# Side-chain replacements in a minibinder against nucleoside 2-deoxyribosyltransferase

The target, nucleoside 2-deoxyribosyltransferase: MKIYIAGGVTDVPDSEAQFKRAALKIQCIGHVPVHTLMLPEGLSEQGYMDIAMAMIREVDAIYCLPNWKTSVDAFAEVAYAKKLHWPVFHNIQQIKHRFRF

The starting design, an 80-residue minibinder: SAKAFRRALRALLPALIQDRAVFRELRAELVRAGKPGGPQIIRQIDQQLREYPRLMATTRRDLVEVEPFVEAAIARGDPN

The two are predicted to dock like this:
Amino acid sequence: MKIYIAGGVTDVPDSEAQFKRAALKIQCIGHVPVHTLMLPEGLSEQGYMDIAMAMIREVDAIYCLPNWKTSVDAFAEVAYAKKLHWPVFHNIQQIKHRFRF
Amino acid sequence: SAKAFRRALRALLPALIQDRAVFRELRAELVRAGKPGGPQIIRQIDQQLREYPRLMATTRRDLVEVEPFVEAAIARGDPN
Repeated sequence: MKIYIAGGVTDVPDSEAQFKRAALKIQCIGHVPVHTLMLPEGLSEQGYMDIAMAMIREVDAIYCLPNWKTSVDAFAEVAYAKKLHWPVFHNIQQIKHRFRF
Repeated sequence: SAKAFRRALRALLPALIQDRAVFRELRAELVRAGKPGGPQIIRQIDQQLREYPRLMATTRRDLVEVEPFVEAAIARGDPN
């Protein structure tokens, strides 16, 4: 399964590392992590959001970092995933249970 | 803001401890399974596990160092 990682960056200590740890956990259970921190710096805000929405349409589920509600962008990403009827997960055990096998 | 950053630092240390435990368990599961591709992921987990002492030490140091900035913000009447 392809799983998008949603989380905040502003005022989040070591935000990039939080995405990387979530990505590694998803890989450990045999799924494919997707997130916008793979993208180069210097894109416009609209550009990052347009690409994020395209990524969310391509994946099968969304995984939320603990800080997601305090980020306008992550909140919008989760809302979009819910509109697509994608599963929304908050910890790795929920993913293991839902996609066992 | 200094206060917001201190709140985030205070949450970070328990999260790092929990993440370390999760990675230790996931590593054990991969070893037991022995599937193709497992060794490469195990190497990535081991690389991450080596970072926790530094991450925890840095977080503890930042908590100490942020305190004067929070005190200054309070003295100014800064809401955050």

The site on the target includes Gln18, Lys20, Arg21, Leu24, Lys25, Gln27, Cys28, Ile29, Thr70 and Lys96 in helices, and Asp11, Pro13, Asp14, Pro66 and Asn67 in loops. All structures and binding outcomes here are computed, not measured. Each mutant is made from the best design so far, initially the starting design, and compared with it.

## Asp19Met

What happens when Asp19, in the binder's first helix, becomes methionine?

The mutant ranks lower. The replacement trades a short, negatively charged side chain for a longer, nonpolar one, so the charge may matter. Neither design has a reliable placement on the target, however, and no contact can be blamed.

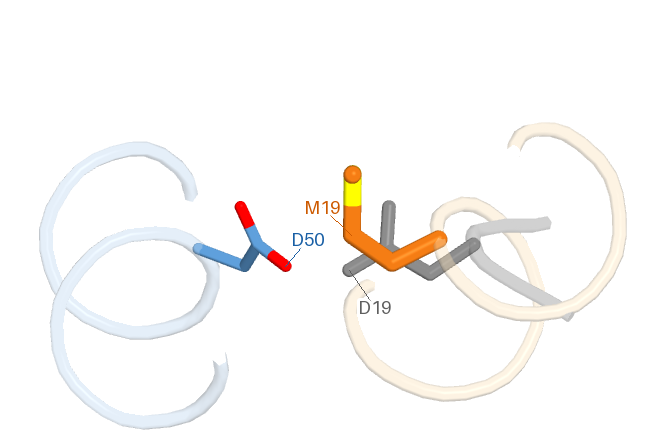
Asp19Met near target Asp50, with the old binder laid onto the new pose, the old side chain in gray, the new one in orange and the target residue in blue. Dashes in these pictures mark polar contacts in a single prediction; the text follows the consensus of the predictions, so the two can differ.

## Gln48Thr

How does threonine compare with glutamine at position 48, in the binder's second helix?

Computed binding hardly moves. Threonine is shorter and branches near the backbone, though both residues are polar. The binding geometry is uncertain with either, and Gln48 stays.

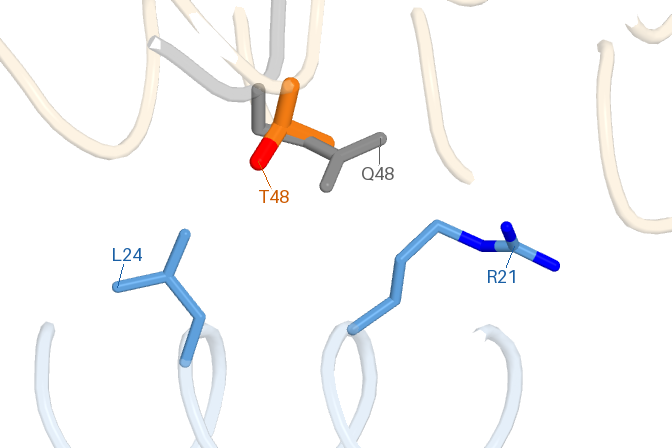
Gln48Thr, shown with target Arg21 and Leu24.

## Leu16Glu

What does a negative charge do in place of Leu16, in the binder's first helix?

The replacement is predicted to be tolerated, without any gain. Glutamate and leucine both suit a helix, which may be why. Since neither design docks convincingly, this says little about the interface.

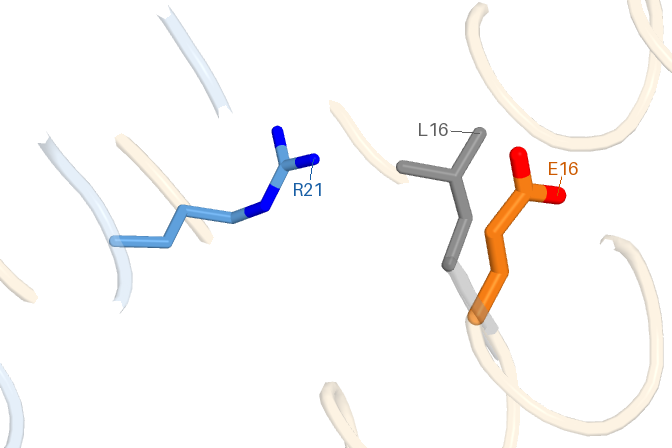
Leu16Glu beside target Arg21.

## Tyr52Asp

How does the binder fare with aspartate for Tyr52, in its second helix?

Computed binding goes down. Aspartate removes a broad aromatic surface and is a poor helix former. Either could contribute, but the modelled complexes are too uncertain to offer an explanation.

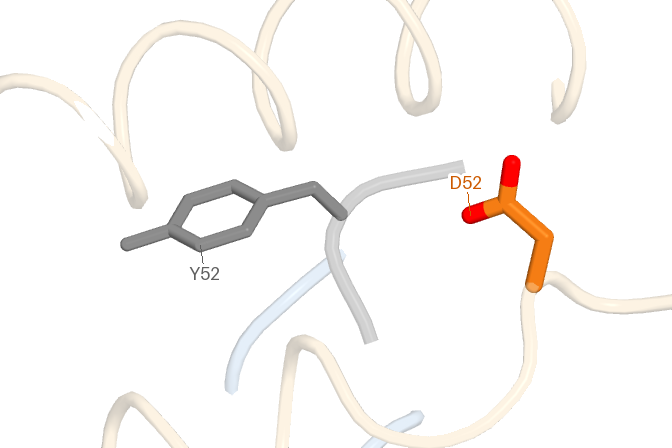
Tyr52Asp, with the old binder laid onto the new pose and no target residue near enough to draw.

## Leu26Trp

What follows from enlarging Leu26, in the binder's first helix, to tryptophan?

This mutant is inferior by the score. The rigid double ring may be harder to accommodate than leucine, although there is no trustworthy pose in which to check the fit. The starting design is retained.

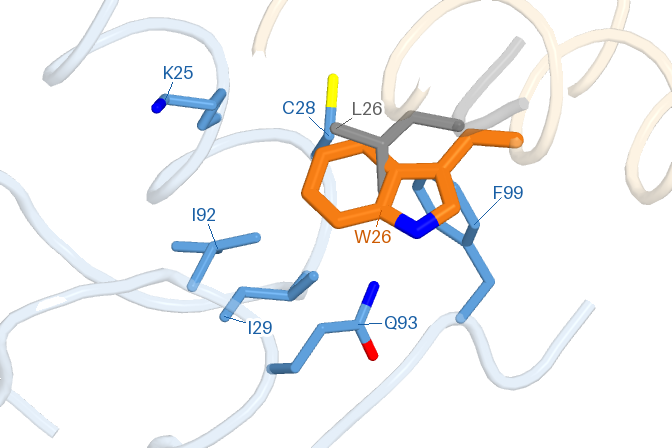
Leu26Trp with target Lys25, Cys28, Ile29, Ile92, Gln93 and Phe99.

## Phe5Val

Does it matter if Phe5, early in the binder's first helix, shrinks to valine?

The two designs rank about equally. The position loses its ring but remains hydrophobic. With the binder's placement unresolved in both, the ring's role cannot be judged, and Phe5 stays.

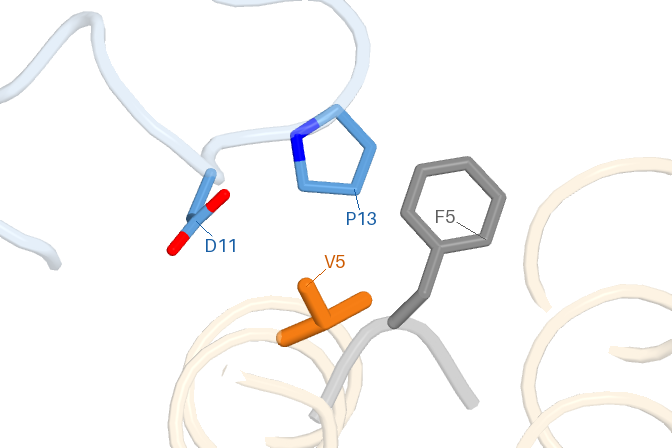
Phe5Val alongside target Asp11 and Pro13.

## Ala11Ile

What is the effect of isoleucine in place of Ala11, in the binder's first helix?

The mutant ranks higher and becomes the best design so far. The alanine version has no dependable pose, whereas this one does, with Ile11 resting against target Pro66. The larger hydrocarbon side chain plausibly reaches the proline ring better than a methyl group can, helping to locate the helix against that loop.

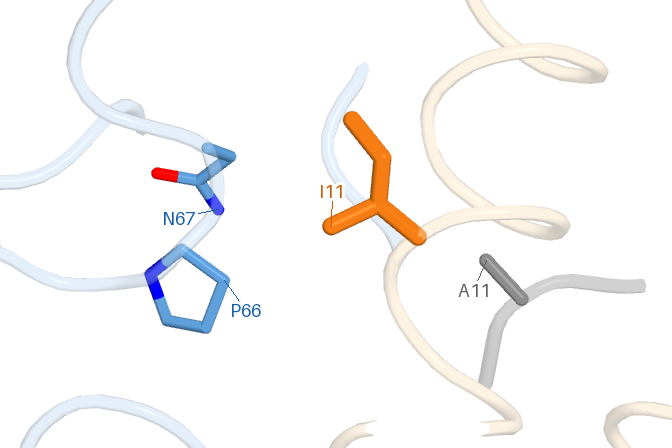
Ala11Ile with target Pro66 and Asn67.

## Ile41Leu

What happens when Ile41, in the binder's second helix, becomes its isomer leucine?

Computed binding goes up sharply, and the replacement is carried forward with Ala11Ile. Ile41 lies against target Cys28, while Leu41 meets both Cys28 and Gln27. Moving the branch one carbon away from the backbone probably gives a better fit to the target helix. Leucine's greater preference for helices may also help.

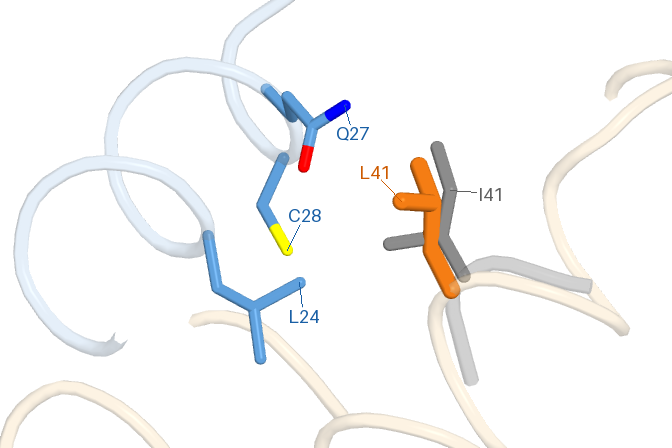
Ile41Leu with target Leu24, Gln27 and Cys28.

## Glu29Asp

How does shortening Glu29 to aspartate, in the binder's first helix, affect the design?

The ranking is essentially unchanged. Either acid forms a salt bridge with target Lys96, suggesting that the flexible lysine accommodates both lengths. Binder Glu25 also gains a hydrogen bond to target Gln93, without evident benefit. Glu29 is kept.

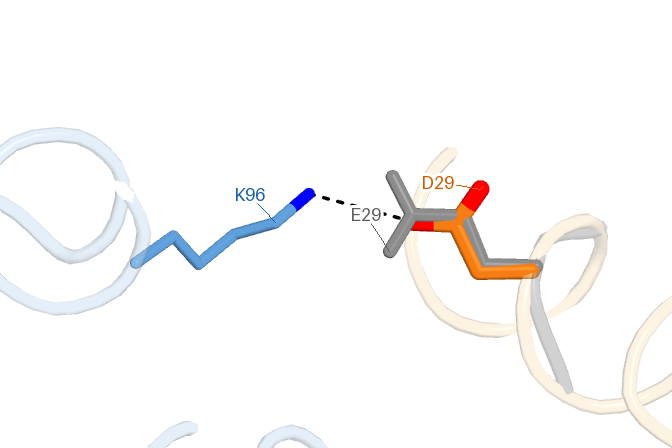
Glu29Asp beside target Lys96.

## Leu16Pro

What does proline do at position 16 of the binder's first helix?

It is predicted to be severely damaging. Leu16 only grazes target Arg21, yet the mutant can no longer be placed reliably. Proline lacks the backbone NH needed for helical hydrogen bonding, and here it comes just after binder Pro14. A distorted helix is therefore a likelier cause than the loss of so slight a contact.

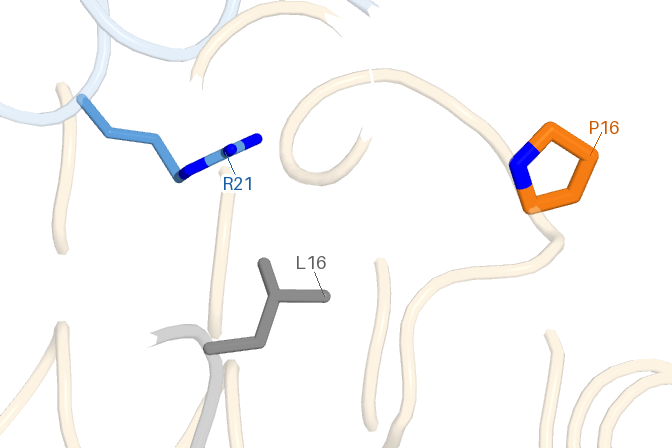
Leu16Pro near target Arg21, with the mutant laid onto the earlier design's pose.

## Tyr52Ile

How does isoleucine compare with Tyr52 in the binder's second helix?

The mutant is superior by the score. Tyrosine makes only glancing contact with target Arg21, whereas isoleucine sits against it. Binder Asp19 also gains packing against Arg21, while a backbone hydrogen bond between binder Ser1 and target Asp11 disappears.

Arginine has a hydrocarbon stem below its charged tip, and a compact nonpolar residue may suit that stem better than either tyrosine or the aspartate tried earlier. The best design so far now carries Ala11Ile+Ile41Leu+Tyr52Ile.

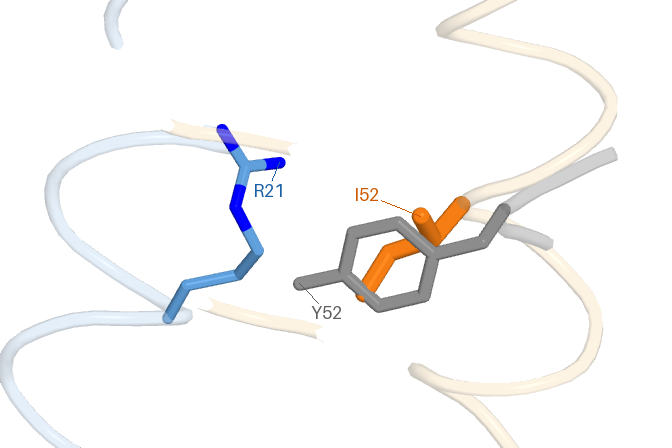
Tyr52Ile next to target Arg21.

## Asp19Asn

What happens when the binder's Asp19 becomes asparagine, its neutral counterpart?

Computed binding goes down steeply. Asp19 lies against target Arg21 and forms salt bridges with both Arg21 and Lys25, while the mutant has no well-defined placement. Because asparagine is nearly the same size and shape, the lost charge is the likely cause. That reading also fits the lower rank of Asp19Met.

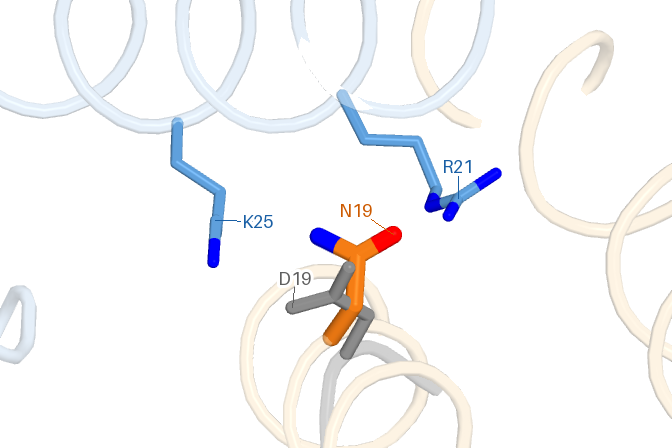
Asp19Asn with target Arg21 and Lys25, the mutant being laid onto the earlier design's pose.

## Leu16Asn

How does a small polar residue, asparagine, serve in place of the binder's Leu16?

It ranks lower. Asn16 forms a hydrogen bond to target Arg21, which leucine merely brushes, so the contacts alone do not explain the drop. Asparagine is a weak helix former, and a cost to the helix would agree with the earlier results for glutamate and proline.

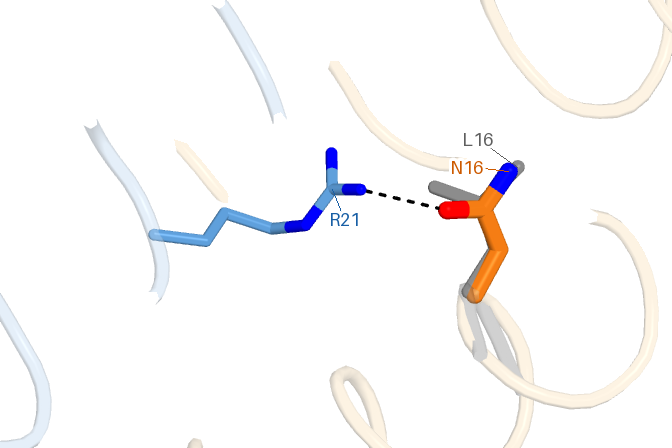
Leu16Asn alongside target Arg21.

## Leu16Pro with Ile52 present

What does proline at binder position 16 do now that the design carries Ile52?

The mutant ranks far lower. Pro16 keeps leucine's faint contact with target Arg21, but packing is lost elsewhere: between binder Ala8 and target Pro13, and between binder Gln48 and Ile52 and target Arg21. Losses on both helices suggest that a local change in the backbone disturbs the wider binding face. Leu16 stays.

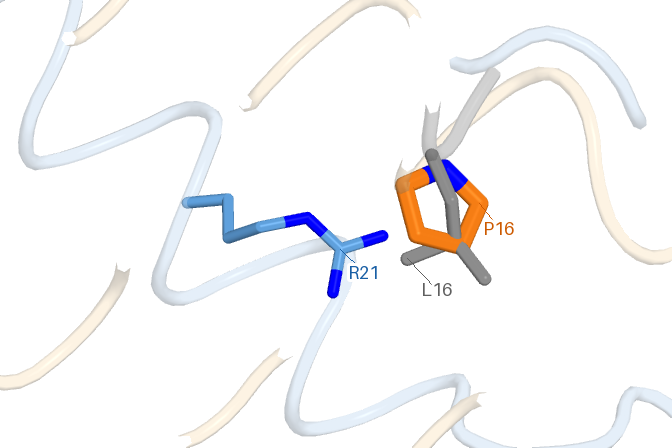
Leu16Pro, shown with target Arg21.

## Glu25Ser

What comes of exchanging Glu25, in the binder's first helix, for serine?

The replacement is predicted to be neutral. Neither side chain keeps a consistent contact with the target, which probably explains why length and charge can be removed with so little effect. It is not carried forward.

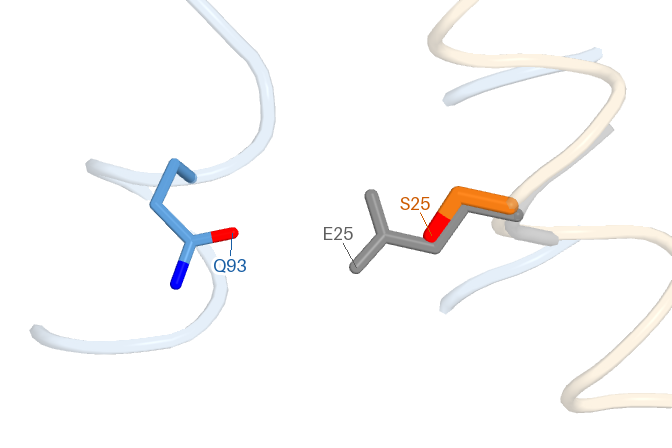
Glu25Ser with target Gln93.

## Ala15Val

How does the design respond when Ala15, in the binder's first helix, grows to valine?

It is far inferior by the score. Alanine just reaches target Pro66 and valine packs against it, but binder Ile11, one turn away, loses the contact it has in the best design so far with target Asn67. The added bulk may hold the helix off this loop, and valine also suits helices less well than alanine does.

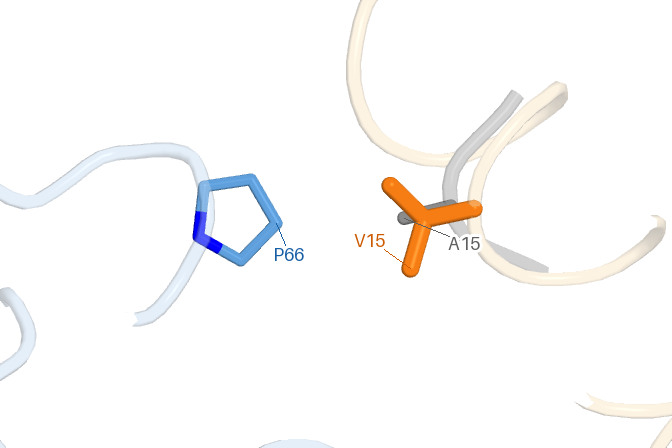
Ala15Val next to target Pro66.

## Glu25Gln

What if the binder's Glu25 keeps its length but loses its charge, as glutamine?

Computed binding stays about level. Glutamate has no lasting partner on the target, and glutamine makes only marginal contact with target Lys96. Together with the serine mutant, this suggests a permissive position at the edge of the interface.

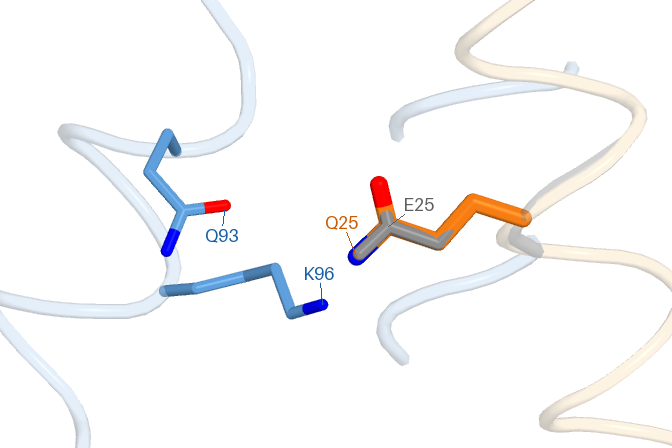
Glu25Gln with target Gln93 and Lys96.

## Leu26Phe

How does phenylalanine fare in place of the binder's Leu26?

It ranks about the same, so leucine is kept. Leu26 contacts target Lys25 and Cys28, and Phe26 reaches target Ile29 and Ile92 as well. Binder Val22 also meets target Ile92, and binder Glu25 gains a hydrogen bond to target Gln93 and a salt bridge with Lys96.

However, binder Leu30 loses its packing against target Cys28. The cost of making room for the ring may cancel the gains, and might outweigh them for the larger tryptophan, though that was tried in the starting design.

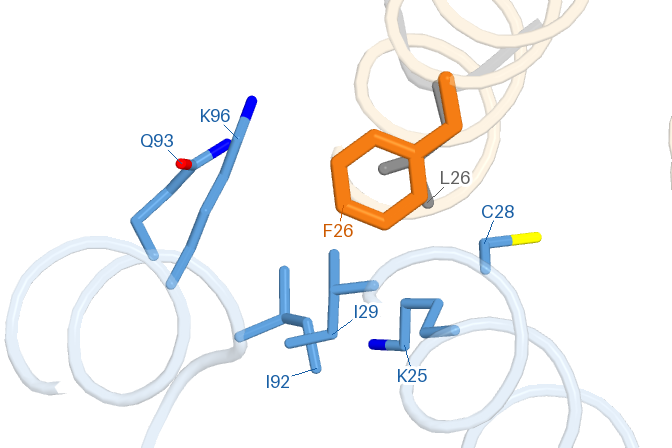
Leu26Phe with target Lys25, Cys28, Ile29, Ile92, Gln93 and Lys96.

## Ala11Ile+Ile41Leu+Tyr52Ile

The best design overall carries these three replacements. It ranks far higher than the starting design, and its interface is predicted with confidence.

Its sequence: SAKAFRRALRILLPALIQDRAVFRELRAELVRAGKPGGPQLIRQIDQQLREIPRLMATTRRDLVEVEPFVEAAIARGDPN

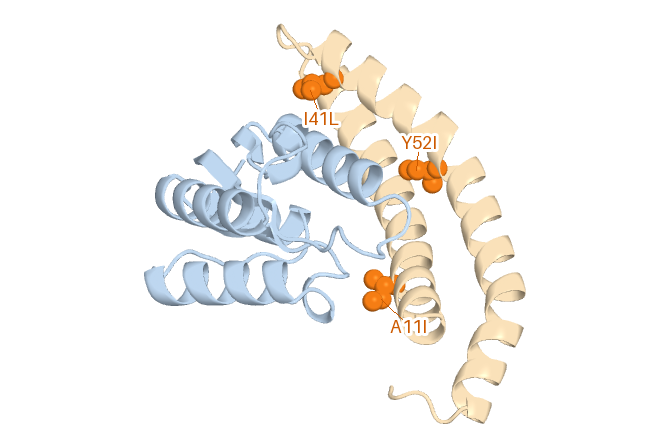
The whole final complex, with the target in pale blue, the binder in pale orange and the side chains of Ala11Ile+Ile41Leu+Tyr52Ile as orange spheres.

## What this target wants from a binder

The predictions favor two helices that present a largely nonpolar face to target Arg21, Leu24, Lys25 and Cys28. Binder Val22, Phe23, Leu26 and Leu30 contribute from the first helix, and Leu41, Gln44, Ile45, Gln48 and Ile52 from the second. Shape appears to matter: leucine is strongly preferred to isoleucine at position 41, and isoleucine to tyrosine at 52. Within this face, an acid is favored at position 19, where it pairs with target Arg21 and Lys25. At position 29, either acid reaches target Lys96.

Against the target's Pro66 and Asn67, the predictions favor a sizeable hydrophobic residue at binder position 11 and a small one at 15. Binder Phe5, Ala8, Leu9 and Leu12 cover target Pro13, although these mutants do not establish how much each contributes. Binder position 25 accepts several polar residues, and position 26 accepts leucine or phenylalanine.

In the binder, the predictions argue against neutralizing Asp19, placing poor helix formers at 16, or using valine at 15. With less structural support, they also disfavor tryptophan at 26 and aspartate at 52. An added contact alone is a poor guide to computed binding, since it can come at the expense of the helix or of neighboring contacts.